# A nanobody on the helical face of an ESAT-6-like protein

The surface this nanobody covers is built from helices of an ESAT-6-like protein from Mycolicibacterium. Small alanines and threonines share it with longer polar side chains, several of them acidic.

Target sequence: MVDNSLRVNPDALVDGAQQLKNTHEELTALLTKVAAGQDSLRAVWTGSAASRANSNWSTLHDAFTAHIDQLADHAQDLHTAATAYRDRDQQSQAALDQQM

Starting nanobody: QVQLQESGGGLVQAGGSLRLSCAVSGITRSPSLMYWYRQAPGKQRELVAIISIFGSANYADSAKGRFTISRDNTKNTVYLQMDNLKPEDTAVYYCNAIANRRSYWGQGTQVTVSS

Backbone model:
Amino acid sequence: MVDNSLRVNPDALVDGAQQLKNTHEELTALLTKVAAGQDSLRAVWTGSAASRANSNWSTLHDAFTAHIDQLADHAQDLHTAATAYRDRDQQSQAALDQQM
Amino acid sequence: QVQLQESGGGLVQAGGSLRLSCAVSGITRSPSLMYWYRQAPGKQRELVAIISIFGSANYADSAKGRFTISRDNTKNTVYLQMDNLKPEDTAVYYCNAIANRRSYWGQGTQVTVSS
Repeated sequence: MVDNSLRVNPDALVDGAQQLKNTHEELTALLTKVAAGQDSLRAVWTGSAASRANSNWSTLHDAFTAHIDQLADHAQDLHTAATAYRDRDQQSQAALDQQM
Repeated sequence: QVQLQESGGGLVQAGGSLRLSCAVSGITRSPSLMYWYRQAPGKQRELVAIISIFGSANYADSAKGRFTISRDNTKNTVYLQMDNLKPEDTAVYYCNAIANRRSYWGQGTQVTVSS
């Protein structure tokens, strides 16, 4: 029998998913600090140039959070994959044990 | 398609409380991040709070200790509990959600705090 499956360590997938979750939380906290800094700048900077800078900041903020969203999606996908691989390993081990 | 609907705004006296809700529809995955922003008359929109799909909450300084963000992922709904309200909290409050690497905004709900 030829195993065409990827050889994957489910525990490594869970560890990777946790690292992505931790990074997502760190970036979210950083985004909050950067937003506070932008609010402080807005308090002392006025006029049409300041209005354009605030609009550009909102665009960058949204783009940055869209990339953070990709991390959350990937972490969930890794966790789902790890669960599926563990279920297959347990089924295969149970079949082998019954043969013995 | 994707729609965000805020509710729960209104008129309240200083020291009072309100709970805002924002329901997200038309999506296939729960939003990774959900936000509350606010915009007072004559001011730029500012961040109030962020909550992640993992439950981690972050607050702007103006909201810390008085506001609590929470979410129900089975309903794709985010909440903002606002306590000890002050006249400077008067603003239109906007919900913002990030899903499928896109940003979506609601139409806003008015909060008015009288002294």

Residues are numbered sequentially along each chain, with no antibody numbering scheme. Every structure and outcome here comes from computer prediction, and none from experiment. Each candidate makes one or more swaps in the running best and is compared with it.

## CDR2 and the threonine patch

The first swap is N58Y, in the nanobody's CDR2 loop. The starting design has no reliable placement on the target, so Asn58 has no contacts to describe. This candidate is expected to be a stronger binder and becomes the running best. Tyr58 lies against the target's Thr28, Ala29 and Thr32 and hydrogen bonds to the backbone of Glu25. A broad ring probably helps by covering these short side chains.

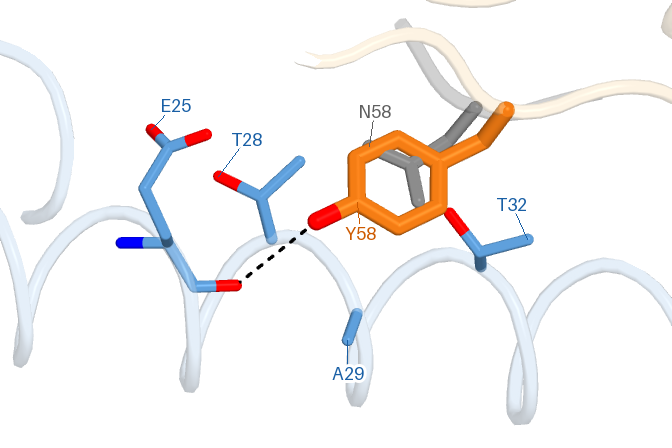
N58Y beside target Glu25, Thr28, Ala29 and Thr32, with the old side chain gray, the new one orange and target residues blue. Here and below, any dashes link polar atoms that lie close in one sampled model; the discussion ignores those that don't recur across predictions.

## CDR1 and the aspartates

Next come R29Y, S32T and R101V together. The nanobody's Arg29 forms salt bridges with target Asp73 and Asp77 and a hydrogen bond with Gln76. Its Ser32 hydrogen bonds to target His24 and Asp69, while Arg101 grazes Ala66 and Gln70. The prediction is a much weaker binder, with no settled pose. Losing positive charge beside an acidic surface is a plausible cause, though the swaps cannot be separated here.

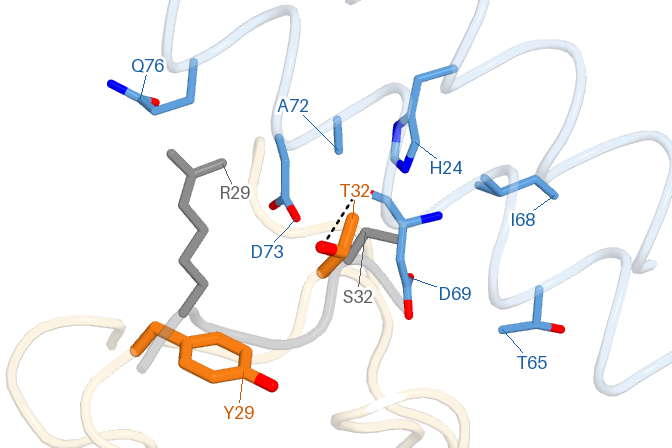
S32T and R29Y near target His24, Asp69, Asp73 and Gln76.

Another candidate takes R29Y alone, replacing the arginine that pairs with target Asp73 and Asp77. It too is expected to bind much more weakly, and the model cannot place it with confidence. Tyrosine can hydrogen bond but carries no positive charge, so the salt bridges are probably what is missed.

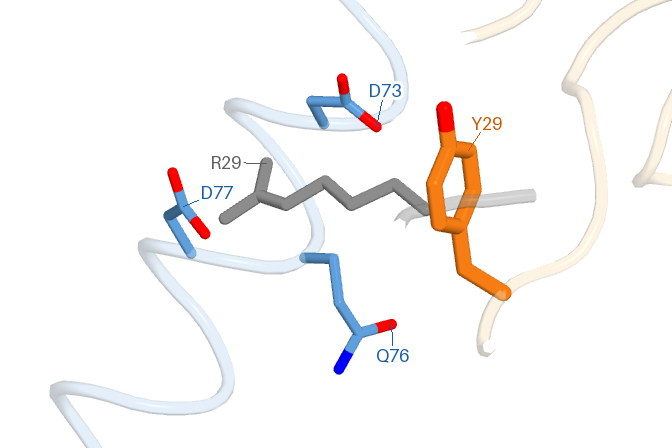
R29Y with target Asp73, Gln76 and Asp77.

P31F changes a CDR1 proline that only brushes the target's Asp69. A weaker binder is expected, again without a dependable pose. So light a contact explains little, but proline may be holding the loop in shape for its neighbors.

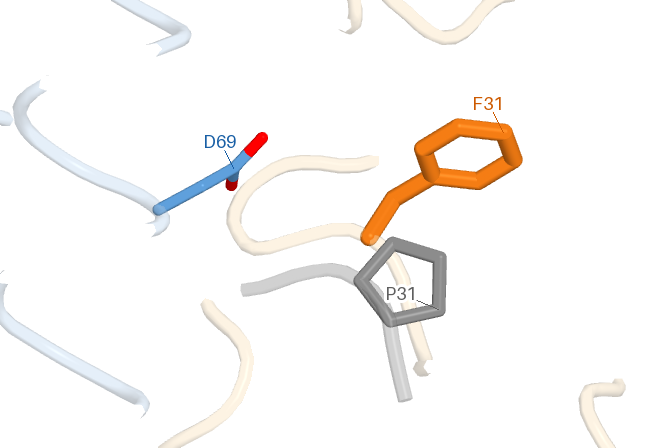
P31F next to target Asp69.

R29H and Y58E together replace the arginine at target Asp73 and Asp77 and the ring over Thr28, Ala29 and Thr32. Predicted binding is far weaker, and no clear placement emerges. Either swap could be responsible: histidine is short and mostly neutral, and glutamate brings negative charge to an already acidic target.

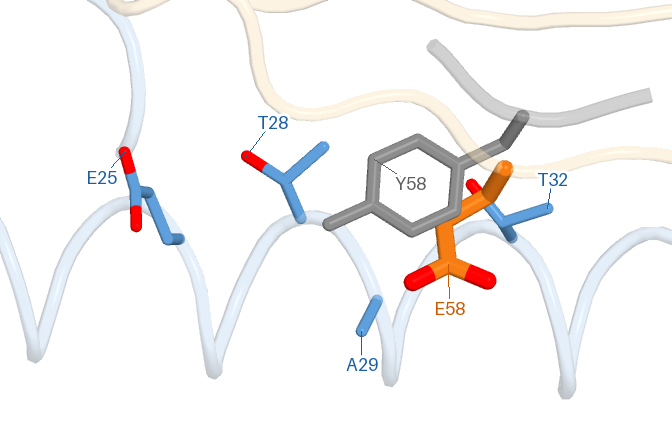
Y58E with target Glu25, Thr28, Ala29 and Thr32.

## CDR2 around His24 and Glu25

The next candidate pairs F54Y with S103G. The nanobody's Phe54 rests on target Lys21, His24, Glu25 and Ala72, while Ser103, in CDR3, skims Asp62. The pair is expected to make a stronger binder, and both swaps enter the running best. Tyr54 keeps the ring's contacts except Ala72, and Gly103 has no lasting contact. These contacts do not explain the gain, and neither swap can claim it alone.

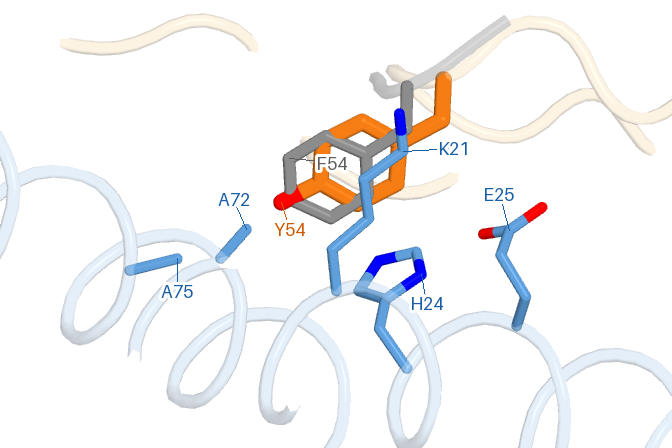
F54Y among target Lys21, His24, Glu25, Ala72 and Ala75.

S52R lengthens a serine that hydrogen bonds to the target's Glu25. This candidate is expected to be a weaker binder. Arg52 does form a salt bridge with Glu25, bond to its backbone and lean on Thr28 and Ala29. But the nanobody shifts, gaining contact with target Leu31 and Asp39 while losing packing on Ile68 and Asp69. Making room for arginine seems to cost more than the new charge pair returns.

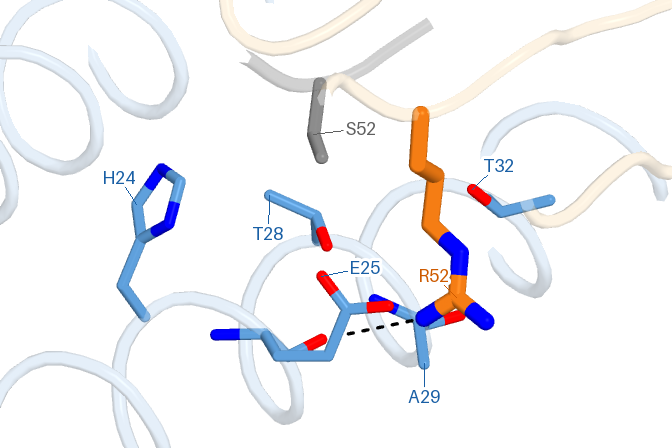
S52R with target His24, Glu25, Thr28, Ala29 and Thr32.

I53L rearranges a side chain in faint contact with target His24 and Ala72. The result is expected to be a much weaker binder. Leu53 only grazes His24, and the pose moves. Some new contacts form, but the nanobody's Arg29 loses its salt bridge to target Asp77, and Ser32 its packing on Asp69. Isoleucine branches closer to the backbone than leucine, which may matter for the loop's shape.

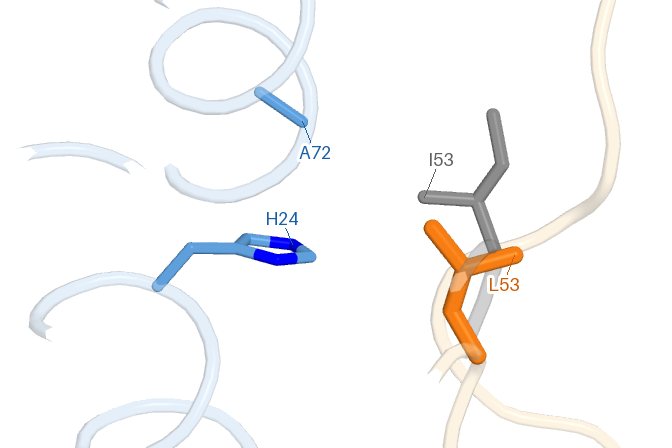
I53L near target His24 and Ala72.

## The middle of the interface

L33N, Y35H and Y58L arrive together. The nanobody's Leu33 sits against target Thr28, Thr65 and Ile68. Its Tyr35 contacts His61 and hydrogen bonds to Thr65, and its Tyr58 covers Thr28, Ala29 and Thr32. A far weaker binder is predicted, with no stable placement. Each swap trims nonpolar surface, so the combination probably leaves too little packing.

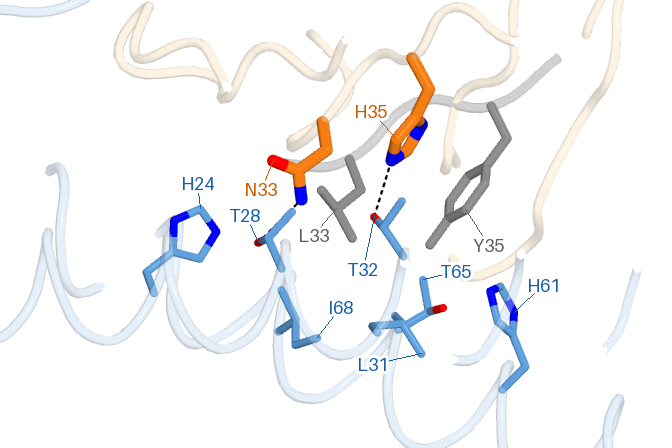
L33N and Y35H with target residues including Thr28, His61, Thr65 and Ile68.

Another candidate combines I50Y, I53V and Y58N, all in CDR2. Ile50 just reaches target Thr32, Ile53 brushes His24 and Ala72, and Tyr58 covers the threonine patch. This one is expected to be a stronger binder, and all three swaps are carried forward. Tyr50 now lies on target Thr28 and Thr32, Val53 grazes Gln76, and Asn58 makes no consistent contact.

The pose shifts too. The nanobody's Tyr35 gains a hydrogen bond to target Thr32 and its Arg45 a salt bridge to Asp39, while its Leu33 leaves Ile68 for His24. Tyr50 may be taking over the job of Tyr58, although no candidate tests that swap alone.

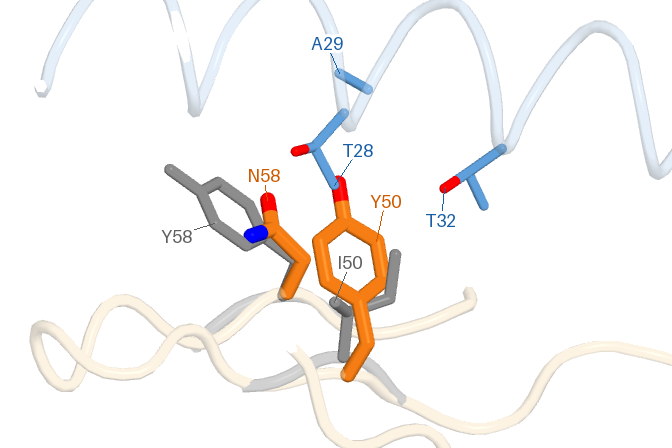
I50Y and Y58N at target Thr28, Ala29 and Thr32, with the old binder laid onto the new pose.

## CDR3 and the ring at position 54

G103N adds a side chain where the nanobody's glycine lightly meets target Thr65. The expected result is a weaker binder. Asn103 makes only glancing contact with target His61 and Thr65, which does not account for the drop. Glycine's flexibility may suit this part of the loop.

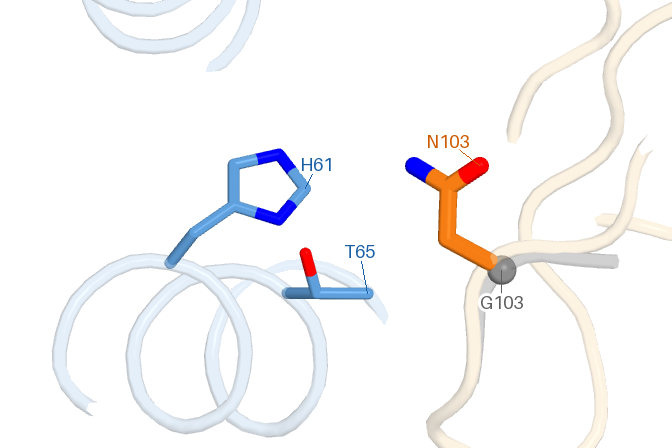
G103N beside target His61 and Thr65.

Y54M and R101Y are tried together. In the current pose, Tyr54 rests on target Lys21, His24 and Gln76 and hydrogen bonds to the backbone of Ala72. Arg101 lies along target Ala66, Asp69 and Gln70, with salt bridges to Asp69 and Asp73. Binding is expected to be much weaker, and the pose becomes uncertain. The lost charge, the lost flat ring at 54, or both could be to blame.

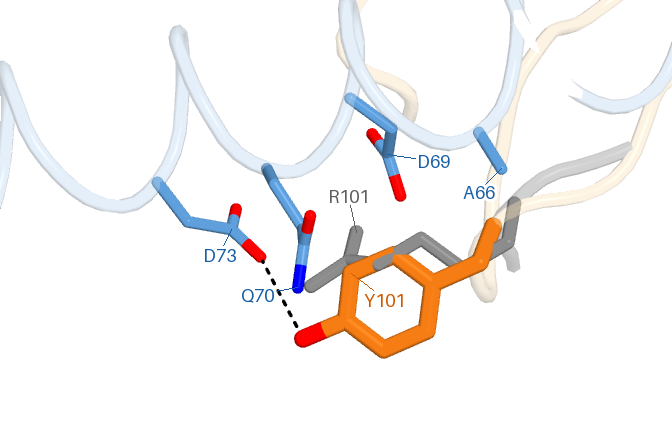
R101Y with target Ala66, Asp69, Gln70 and Asp73.

Y54F removes just the hydroxyl from that ring, and with it the hydrogen bond to the backbone of target Ala72. The candidate is expected to be a stronger binder and takes over as the running best. Phe54 keeps target Lys21, His24 and Gln76 and adds packing on Ala72 and Ala75. A nonpolar tip probably settles better against these alanines. This hints that the earlier gain owed more to S103G than to F54Y, though the pose has since changed.

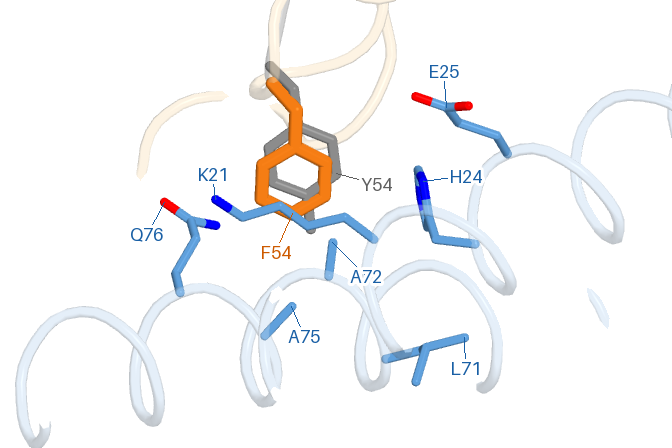
Y54F among target Lys21, His24, Ala72, Ala75 and Gln76.

L33D and F54N replace the leucine on target His24 and Thr28 and the ring that reaches Ala72 and Ala75. The model points to a far weaker binder and finds no convincing pose. Both swaps put small polar groups where nonpolar ones were packed, and burying such groups without partners is likely to be costly.

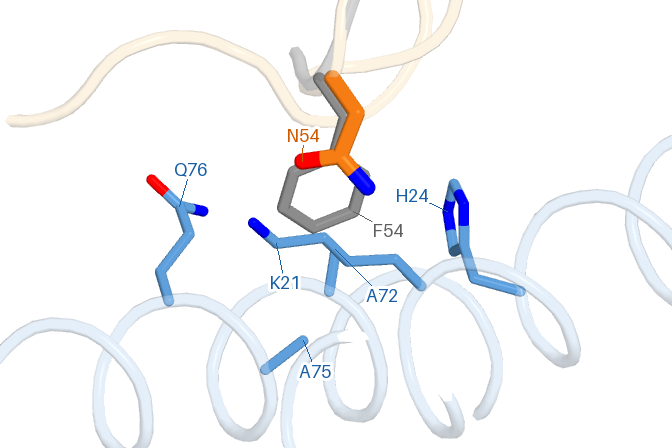
F54N near target Lys21, His24, Ala72, Ala75 and Gln76, with the variant laid onto the earlier design's pose.

## Around Asp69

S32R comes with F54W. The nanobody's Ser32 hydrogen bonds to target Asp69, and its Phe54 fits between His24 and the alanines at 72 and 75. Here a much weaker binder is expected, with its placement unresolved. Arginine next to aspartate is chemically attractive, but both new side chains are larger, and either may crowd its site.

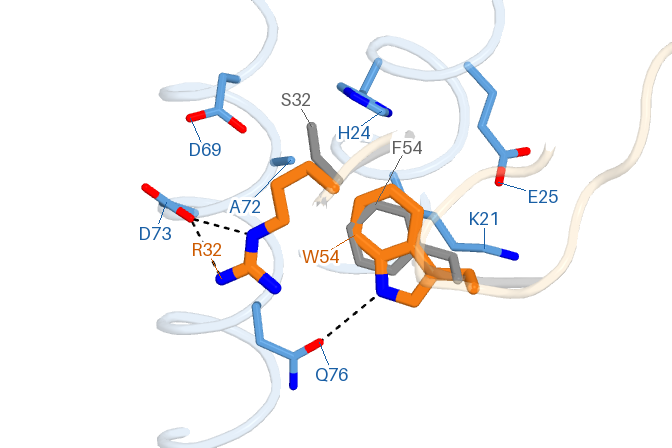
F54W and S32R with target residues including Lys21, His24, Asp69 and Ala72.

I98F changes a CDR3 isoleucine that presses against target Thr65 and Asp69. It is expected to make a much weaker binder. Phe98 contacts His61 and Thr65 instead, while the nanobody's Tyr35 loses its hold on target Thr32 and Arg101 loses its backbone hydrogen bond to Asp69. The ring appears too bulky to fit without disturbing other contacts.

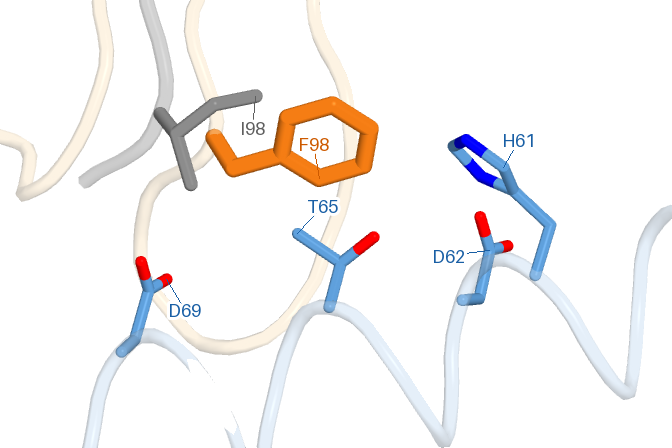
I98F with target His61, Asp62, Thr65 and Asp69.

Y50I, V53I and R101L make up another candidate. Tyr50 covers target Thr28 and Thr32, Val53 rests on Gln76, and Arg101 pairs with Asp69 and Asp73. The expectation is a far weaker binder. Ile50 keeps only Thr32, Ile53 skims Ala72 and Gln76, and Leu101 touches only Gln70. The pose shifts, and the nanobody's Tyr35 leaves target Thr32. The lost salt bridges and the uncovered threonine patch may both contribute.

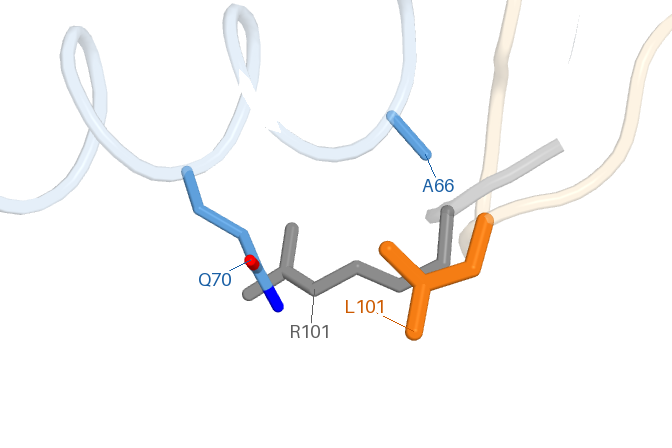
R101L near target Ala66 and Gln70, with the old binder laid onto the new pose.

## The whole interface

The best design overall is the one made by Y54F. It has a confidently modelled interface and is expected to be a much stronger binder than the start. Positions 54 and 58 have returned to their original residues, leaving I50Y, I53V and S103G as the net changes.

Final nanobody: QVQLQESGGGLVQAGGSLRLSCAVSGITRSPSLMYWYRQAPGKQRELVAYISVFGSANYADSAKGRFTISRDNTKNTVYLQMDNLKPEDTAVYYCNAIANRRGYWGQGTQVTVSS

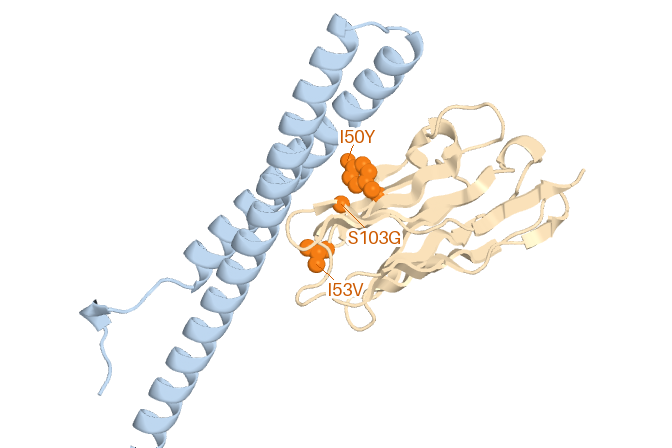
The whole final complex, with the target pale blue, the binder pale orange and side chains that differ from the start as orange spheres.

The predictions favor positive charge facing the target's Asp69, Asp73 and Asp77, supplied by the nanobody's Arg29 and Arg101. The evidence is firmer for Arg29, since Arg101 is only ever changed alongside other residues.

They also favor a tyrosine over target Thr28 and Thr32, finally supplied from position 50, with the nanobody's Leu33 and Tyr35 packing nearby. A plain phenylalanine at 54 suits the site formed by target Lys21, His24, Ala72, Ala75 and Gln76. Near target Asp69, the preferred side chains are modest in size: a hydrogen-bonding serine at 32 and isoleucine at 98.

The changes to avoid, by these predictions, are removing either arginine, putting small polar residues at 33 and 54, and adding bulk at 31, 52, 98 or 103. Position 53 appears to want a side chain branched near the backbone, such as valine or isoleucine, rather than leucine.